# Varying an antibody Fv against bacterial ferritin

Target, bacterial ferritin: MADKEQLIAKLQEIVTAVFQQADGHALQSRIFASQGLTKLEEKYAEHAEEEREYATKCIDRILDLGGEVNNEAKTATPTYTDALEWVKYDLQVSRDGLAWLKDIVELAKDDYTTYDLLKDYYKDEEEDMYWGEQQLELIEKIGVTNWYMLQI

Starting Fv, numbered sequentially along its heavy (H:) and light (L:) chains: VH: QVQLQQSGPRLVRPSQTLSLTCAISGDSVSSRTLIWSWIRQSPSRGLEWLGRTLYIGRWHNDYAVSVKSRITVNPDTSRNQFTLQLNSVTPEDTALYYCARGDVRLSLFAFDYWGQGTLVTVSS VL: QSALTQPASVSGSPGQSITISCTGTSSDIGEFDYVSWYQQHPDKAPKVLLYDVSKRPSGVSSRFSGSKSGNTASLTISGLQAEDQADYHCSSFSIDENIVFGGGTKLTVL

Computed backbone of the complex, before any changes:
């Protein structure tokens, strides 16, 4: 095995990190709402709910493996009033998250149920990275103010 | 009934500042979907977009490269208007000046309402 | 010198169709579909006829239509009428210049 206890520990890491990110994305969504950036508001509200859903699946898997689930202390995530700086930050979070998650997916490869769950999460995180890269490329072409207008 | 009413002096001497005002009725200058621009027209250069102001969470301004060092476009929410200031004018700045509205719900770059125009002459 | 090139003048007879072209570089017009057309009668402010290549605002006749292929946009006026005699201007989003205009086209209805 990736040791059953090692796998449970890694799933707990995901639960803690993903709930932390879900709260951060939910807060950032409200900042975008206050600015009238409705499309960014909706995107990050949905993202936060997707993250909570994946955290829940990881929690259920820990329990199915006979582990304990903990509500661990979390660290602060930043919020941004500047949407361009937020996109740059969140893109780097996605890149770092993919690198971190890849190692856990490999660890789970002999546990088909966990492996399948984590591959789905990896795919979703990769799509978030692509979206961020596409936004920065668009901003380079049309400028940030025109990009802001697209987000209304 | 959206209406843009322009005002300001029609004669400006070289090296001085050209100042024009566009008063808005039927809309708010701080509307999050509206864009407020200045455009000028001359026989030699045709229509030229000069700059804009718009409010998306905060005020944003963009200016044409050709005038960027000399131009300011300012909103005035208390009077529901916006202004053009163009510093250090030369006779090449002689033109018919228009204020214009854009609406992001319609198009990012179209102007659906225009002021009546103000002919500004720059000469000694 | 205009970033977008239009013919200086065009003419047509009542009932005919005419087309006005607007051509620029890929960065000034080709890469995006943010082309607008304006009609300007003597001593009047411009009035938008089309936006985003082919879309008409409420109240603009279906005789006005637009298209774009590569770096050239076109305004077509069908069923020419005397009141169509005016100047016509194109504009586009430009990557480097934000908003650019054509030099204008004088339409004469004979």
């Amino acid at each position: 095995m990736a040791d059953k206890e090692q796998l449970i520990a890694k799933l707990q890491e995901i639960v803690t990190a993903v709930f932390q990110q879900a709260d951060g994305h939910a807060l950032q969504s409200r900042i975008f709402a206050s600015q009238g950036l409705t499309k960014l508001e909706e995107k990050y509200a949905e993202h936060a709910e997707e993250e909570r859903e994946y955290a829940t699946k990881c929690i259920d898997r820990i329990l199915d493996l006979g582990g304990e689930v903990n509500n661990e202390a979390k660290t602060a995530t930043p919020t941004y009033t500047d949407a361009l700086e937020w996109v740059k930050y969140d893109l780097q979070v996605s890149r770092d998250g993919l690198a971190w998650l890849k190692d856990i997916v490999e660890l789970a490869k002999d546990d088909y149920t966990t492996y399948d769950l984590l591959k789905d999460y990896y795919k979703d995180e990769e799509e978030d990275m692509y979206w961020g890269e596409q936004q920065l490329e668009l901003i380079e072409k049309i400028g940030v103010t025109n990009w802001y207008m697209l987000q209304i | 009934q959206v209406q843009l009413q322009q005002s300001g002096p029609r004669l400006v001497r070289p090296s001085q500042t050209l100042s024009l005002t566009c008063a808005i009725s039927g809309d708010s200058v701080s509307s999050r979907t509206l864009i407020w621009s200045w455009i000028r027209q001359s026989p030699s250069r045709g229509l030229e977009w000069l700059g804009r102001t718009l409010y998306i969470g905060r005020w944003h301004n963009d200016y044409a490269v050709s005038v960027k060092s000399r131009i300011t476009v300012n909103p005035d929410t208390s009077r529901n208007q916006f202004t053009l200031q163009l510093n250090s004018v030369t006779p090449e700045d002689t033109a018919l000046y228009y204020c214009a509205r854009g609406d992001v719900r319609l198009s990012l770059f179209a102007f659906d309402y225009w002021g009546q125009g103000t002919l500004v002459t720059v000469s000694s | 010198q205009s970033a977008l090139t239009q013919p200086a003048s065009v003419s047509g007879s009542p009932g005919q169709s005419i087309t006005i072209s607007c051509t620029g570089t890929s960065s000034d017009i080709g890469e995006f579909d943010y082309v607008s057309w304006y009609q300007q009668h003597p001593d009047k402010a411009p009035k938008v006829l089309l936006y985003d290549v082919s879309k008409r605002p409420s109240g603009v006749s279906s005789r006005f239509s637009g298209s774009k292929s590569g770096n050239t946009a076109s305004l077509t006026i069908s069923g020419l009428q005397a009141e169509d005699q005016a100047d016509y201007h194109c504009s586009s989003f430009s990557i480097d210049e934000n908003i650019v205009f054509g030099g204008g086209t004088k339409l004469t209805v004979l």

All structures and binding outcomes described here were computed predictions, not measurements.

## Trial 1

The starting Fv, the first baseline, received glutamate in place of H:Ile56 and tryptophan in place of L:Phe32. On the target, whose residues carry no prefix, the isoleucine had touched Leu37, Tyr148, Met149 and Ile152, and the phenylalanine Lys141 and Ile142. The variant was predicted to bind more weakly. Glutamate only grazed Tyr148 and Met149, perhaps because charge suited this hydrophobic patch poorly, while tryptophan traded Lys141 for Leu138.

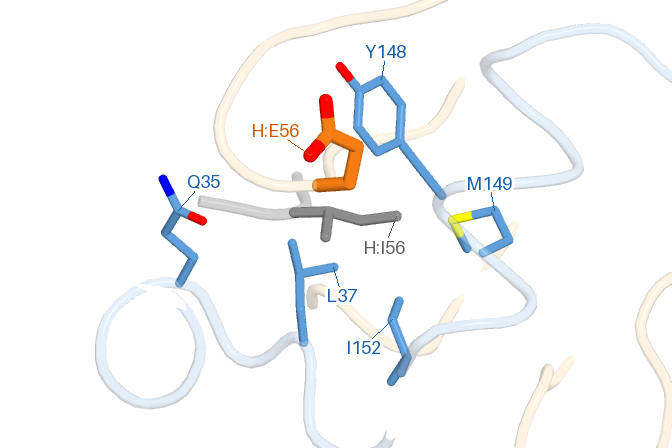
Glutamate (orange) in place of H:Ile56 (gray), with target residues Leu37, Tyr148, Met149 and Ile152 in blue. Only one of the repeated predictions is pictured each time, with dashes for its possible hydrogen bonds; the text follows the consensus of the predictions, so the two can differ.

## Trial 2

The edits were tyrosine in place of H:Arg52, lysine in place of H:Leu54 and isoleucine in place of H:Leu108. Arginine had hydrogen-bonded to Asn146, H:Leu54 had touched Thr145 and Met149, and H:Leu108 Met149 and Leu150. This Fv was predicted to bind far more weakly. No reliable pose emerged, so contacts could not explain the loss.

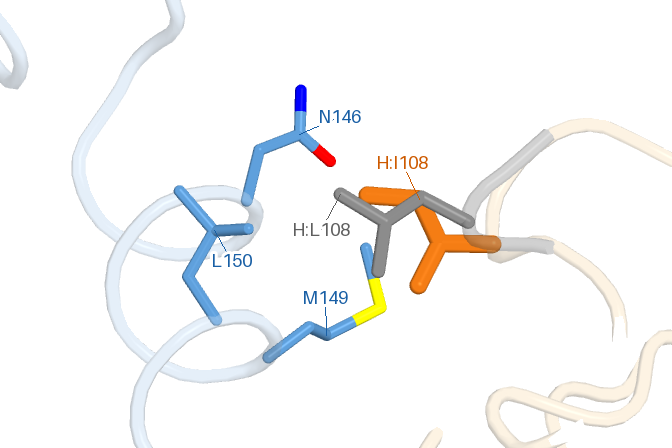
Isoleucine in place of H:Leu108, overlaid on the baseline pose near Met149 and Leu150.

## Trial 3

Lysine went in place of H:Val104, leucine in place of H:Phe109 and asparagine in place of L:Phe93. Valine had rested on Met149 and Ile152, and the rings on Asn146 and Ile142, respectively. Predicted binding was far weaker. The complex could not be modelled with confidence, though lost hydrophobic packing was a plausible cause.

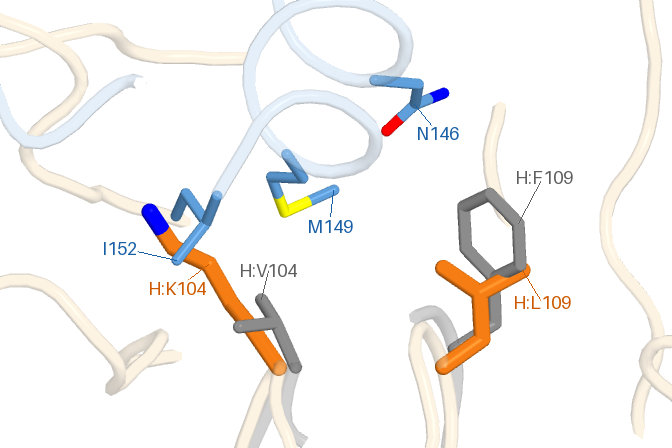
Lysine in place of H:Val104 and leucine in place of H:Phe109, overlaid on the baseline pose near Asn146, Met149 and Ile152.

## Trial 4

This trial put asparagine in place of H:Arg32, isoleucine in place of H:Leu108 and valine in place of L:Phe32. Arginine had hydrogen-bonded to the backbone of Ser34 and Gln35, leucine had touched Met149 and Leu150, and phenylalanine Lys141 and Ile142. Predicted to bind more tightly, the variant became the baseline. Isoleucine added contact with Asn146, whereas asparagine only brushed Ile152 and valine made no lasting contact. The added packing may have helped, but this trial could not apportion credit.

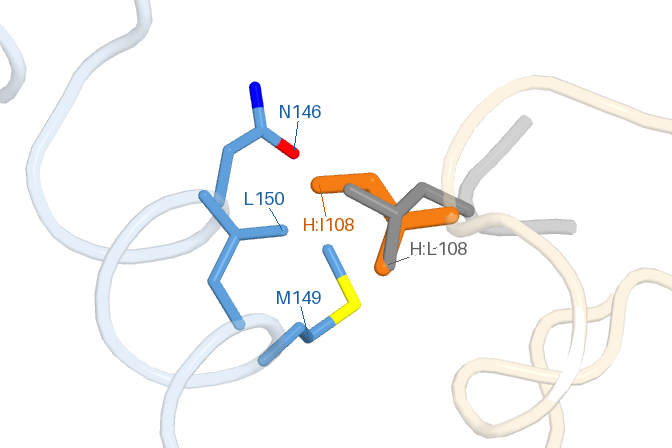
Isoleucine in place of H:Leu108, beside Asn146, Met149 and Leu150.

## Trial 5

Tyrosine went in place of H:His60, proline in place of H:Ile108 and aspartate in place of L:Glu31. Histidine had hydrogen-bonded to Thr145, isoleucine had touched Asn146, Met149 and Leu150, and glutamate had grazed Lys141. The Fv was predicted to bind far more weakly. Tyrosine met Thr145 and Tyr148 without the hydrogen bond, proline kept only Met149, and aspartate lost touch with the target. Any of these losses could have contributed.

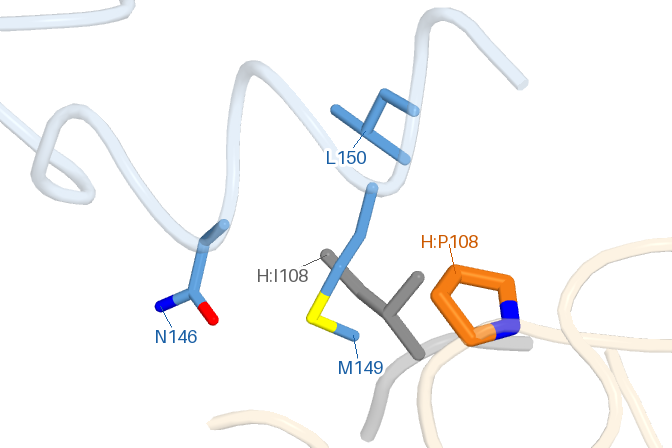
Proline in place of H:Ile108, beside Asn146, Met149 and Leu150.

## Trial 6

The sole edit was leucine in place of H:Ile108, which had lain against Asn146, Met149 and Leu150. The result was predicted to bind more weakly. Leucine lost Asn146, and although other residues gained contacts, isoleucine's branching apparently fitted this site better.

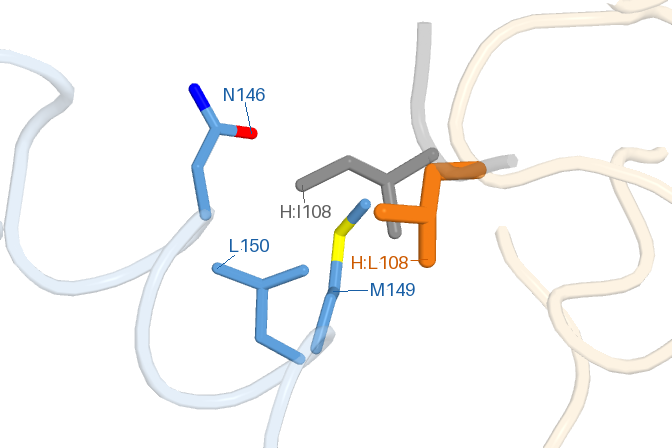
Leucine in place of H:Ile108, beside Asn146, Met149 and Leu150.

## Trial 7

Valine in place of H:Gly57 accompanied leucine in place of H:Ile108. Glycine had made no stable contact, while isoleucine had touched Asn146, Met149 and Leu150. This variant was predicted to bind more tightly, and both edits entered the baseline. Valine reached Gln35, Leu37 and Tyr148, leucine again lost Asn146, and H:Asp62 gained a hydrogen bond to Thr145. Since leucine alone had been unfavorable, the gain probably came from valine covering surface that glycine could not.

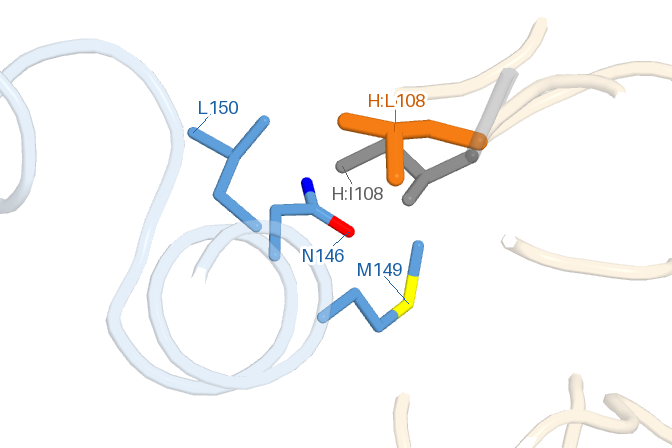
Leucine in place of H:Ile108, with Asn146, Met149 and Leu150.

## Trial 8

The edits were glutamine in place of H:Ile56, serine in place of H:His60 and histidine in place of L:Glu31. Isoleucine had touched Tyr148, Met149 and Ile152, H:His60 had hydrogen-bonded to Thr145 and touched Tyr148, and glutamate had grazed Lys141. Predicted binding weakened sharply. Glutamine merely brushed Gln35 and Ile152, serine scarcely reached Thr145, and the new histidine found no steady partner. The polar heavy-chain replacements probably loosened the packing around Tyr148.

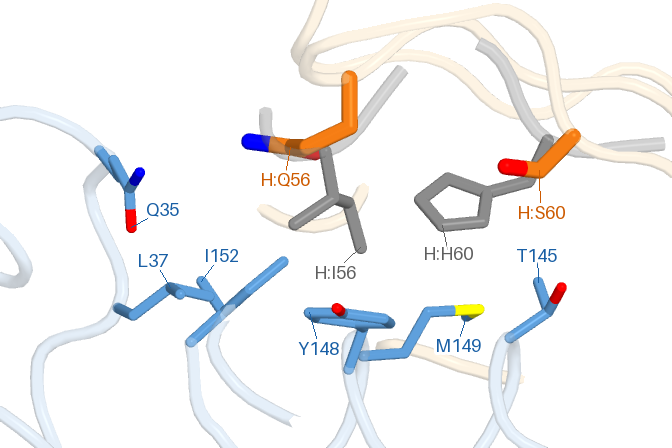
Glutamine in place of H:Ile56 and serine in place of H:His60, near Thr145, Tyr148, Met149 and Ile152.

## Trial 9

Methionine went in place of H:Asn32, lysine in place of H:Arg58 and aspartate in place of H:Val104. Asparagine had grazed Gly36 and Ile152, arginine had grazed Tyr148, and valine had rested on Met149 and Ile152. The variant was predicted to bind about as tightly, and the baseline stood. Methionine settled against Gly36 and Ile152 and lysine formed a salt bridge with Asp82, possibly offsetting the packing that aspartate gave up.

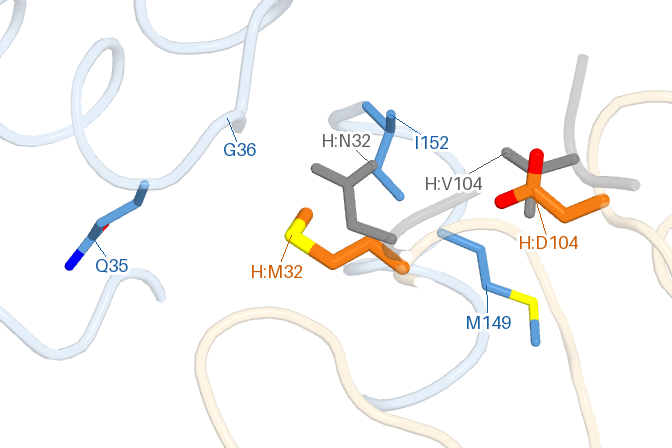
Methionine in place of H:Asn32 and aspartate in place of H:Val104, near Gly36, Met149 and Ile152.

## Trial 10

This trial put isoleucine in place of H:Val57, which had touched Gln35, Leu37 and Tyr148, and histidine in place of H:Arg105, which had lacked a stable contact. The Fv was predicted to bind more weakly. Isoleucine kept only Gln35, histidine brushed Ile152, and H:Asp62 lost Thr145. The extra bulk at H:57 may have displaced its loop.

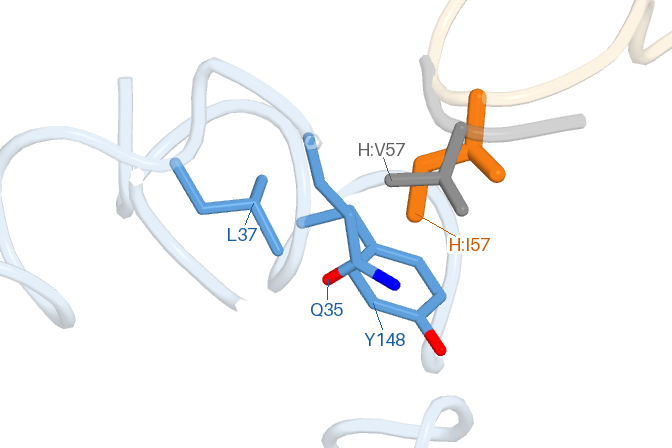
Isoleucine in place of H:Val57, beside Gln35, Leu37 and Tyr148.

## Trial 11

Threonine went in place of H:Val57, glutamine in place of H:Leu108 and tyrosine in place of H:Phe109. Valine had touched Gln35, Leu37 and Tyr148, leucine Met149 and Leu150, and phenylalanine Asn146. Weaker binding was predicted. Threonine lost Tyr148, glutamine kept leucine's partners, and tyrosine added a hydrogen bond to Asn146. That bond apparently did not repay the cost of setting polar groups against hydrophobic surface.

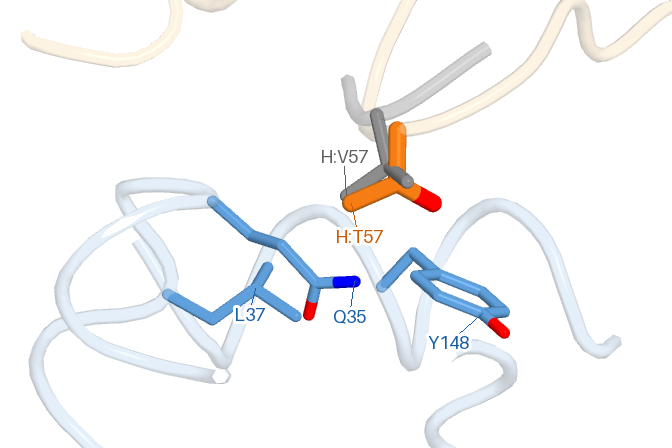
Threonine in place of H:Val57, beside Gln35, Leu37 and Tyr148.

## Trial 12

Leucine in place of H:Ile56 was paired with asparagine in place of H:Leu108. Both old residues had touched Met149, the first also Tyr148 and Ile152, the second also Leu150. The variant was predicted to bind far more weakly. The new leucine traded Met149 for Leu37 and asparagine lost Leu150, probably leaving the hydrophobic patch less well covered.

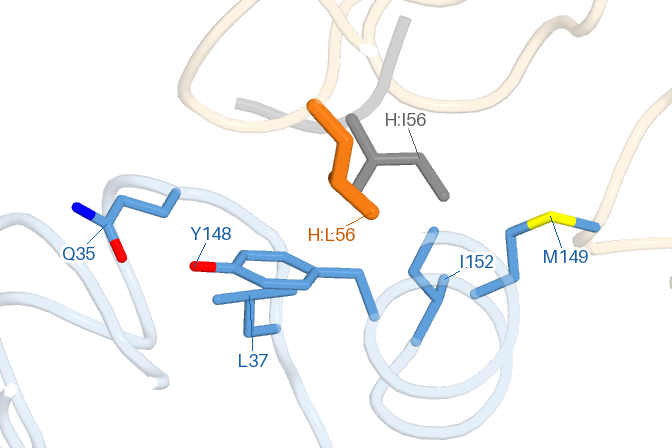
Leucine in place of H:Ile56, near Leu37, Tyr148, Met149 and Ile152.

## Trial 13

The edits were valine in place of H:Arg52, tyrosine in place of L:Phe93 and aspartate in place of L:Ile95. Arginine had hydrogen-bonded to Asn146, phenylalanine had touched Ile142, and isoleucine Lys141. This Fv was predicted to bind more weakly. Both light-chain positions kept their partners, but valine fell short of the target and H:Asp62 lost its bond to Thr145, suggesting that the missing hydrogen bonds mattered.

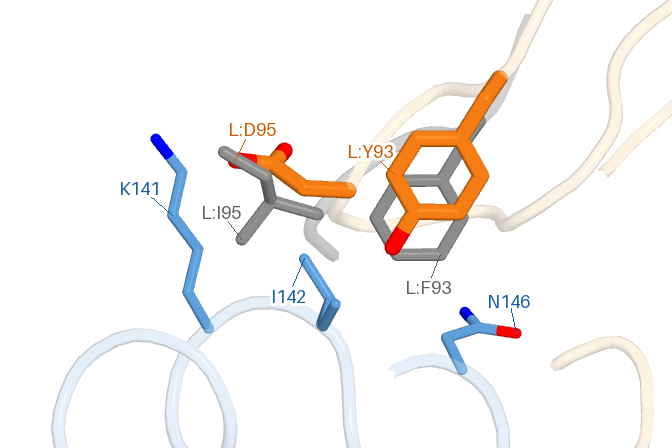
Tyrosine in place of L:Phe93 and aspartate in place of L:Ile95, near Lys141 and Ile142.

## Trial 14

Valine went in place of H:Thr33, which had grazed Ile152, and isoleucine in place of H:Val57, which had touched Gln35, Leu37 and Tyr148. Predicted binding weakened. The new valine likewise grazed Ile152, but isoleucine lost Tyr148 and H:Asp62 lost Thr145. Both losses echoed trial 10, suggesting that isoleucine was too large here.

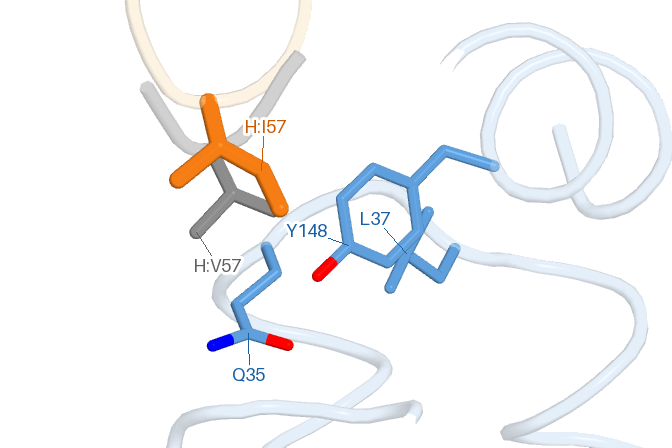
Isoleucine in place of H:Val57, with Gln35, Leu37 and Tyr148.

## Trial 15

This trial put glutamate in place of H:Thr33, phenylalanine in place of H:Arg52 and serine in place of H:His60. Threonine had brushed Ile152, while arginine and histidine had hydrogen-bonded to Asn146 and Thr145, respectively. The variant was predicted to bind far more weakly. Without a dependable pose, loss of those bonds remained only a possible explanation.

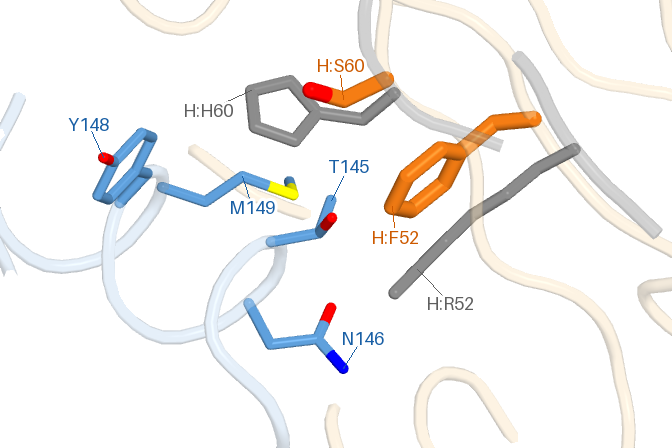
Phenylalanine in place of H:Arg52 and serine in place of H:His60, overlaid on the baseline pose near Thr145, Asn146 and Tyr148.

## Trial 16

The sole edit was phenylalanine in place of L:Val32, which had made no lasting contact. The Fv was predicted to bind more tightly and became the baseline. The ring lay against Lys141 and Ile142, and neighboring L:Glu31 formed a salt bridge with Lys141. Phenylalanine probably spanned a gap that valine could not.

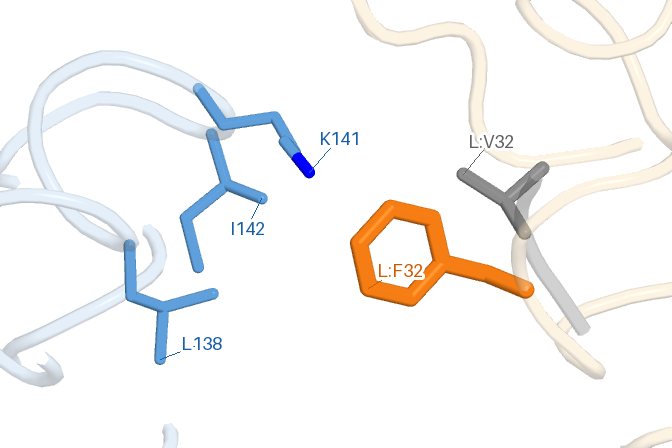
Phenylalanine in place of L:Val32, beside Leu138, Lys141 and Ile142.

## Trial 17

The sole edit was asparagine in place of H:Leu54, which had rested on Thr145 and Met149. The variant was predicted to bind more weakly. Asparagine only skimmed both residues, suggesting that this site favored a nonpolar side chain.

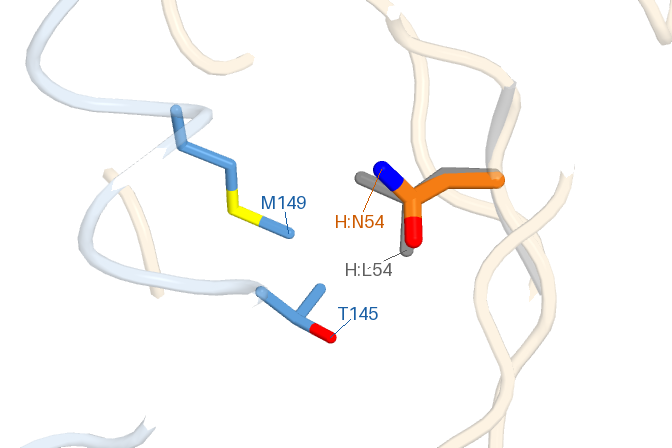
Asparagine in place of H:Leu54, beside Thr145 and Met149.

## What the predictions favored

The best design came from trial 16: VH: QVQLQQSGPRLVRPSQTLSLTCAISGDSVSSNTLIWSWIRQSPSRGLEWLGRTLYIVRWHNDYAVSVKSRITVNPDTSRNQFTLQLNSVTPEDTALYYCARGDVRLSLFAFDYWGQGTLVTVSS VL: QSALTQPASVSGSPGQSITISCTGTSSDIGEFDYVSWYQQHPDKAPKVLLYDVSKRPSGVSSRFSGSKSGNTASLTISGLQAEDQADYHCSSFSIDENIVFGGGTKLTVL

It was predicted, with a confidently modelled interface, to bind far more tightly than the start. It differed only by valine in place of H:Gly57 and asparagine in place of H:Arg32, an edit whose own effect was never isolated.

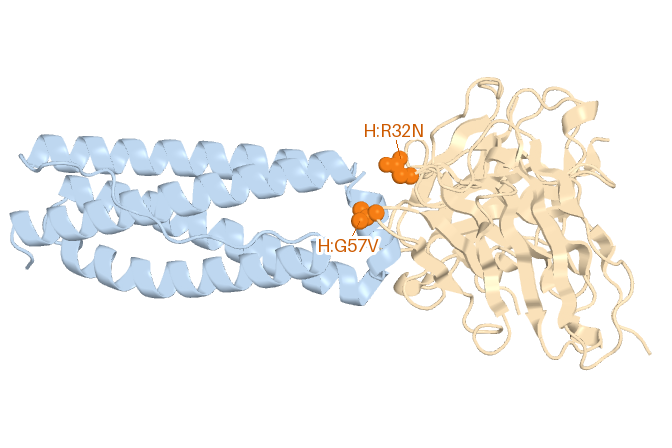
The final complex, with ferritin pale blue, the Fv pale orange and side chains that differ from the start as orange spheres.

The predictions favored hydrophobic cover over Tyr148, Met149, Leu150 and Ile152, supplied by H:Ile35, H:Leu54, H:Ile56, H:Val104 and H:Leu108. Shape counted too: compact valine suited H:57, beside Leu37 and Tyr148, and isoleucine outperformed leucine at H:108 in their only direct comparison. Beside this patch, the favored side chains were hydrogen-bond partners, H:Arg52 and L:Asn98 for Asn146, and H:His60 and H:Asp62 for Thr145. Lys141 and Ile142 were best met by aromatic L:Phe32 and L:Phe93, nonpolar L:Ile95 and acidic L:Glu31.

The predictions generally argued against polar residues on the hydrophobic patch, extra bulk at H:57, a small side chain at L:32 and removal of the hydrogen-bond partners. Most edits came in groups, so the firmest of these preferences were those tested singly, at H:54, H:108 and L:32.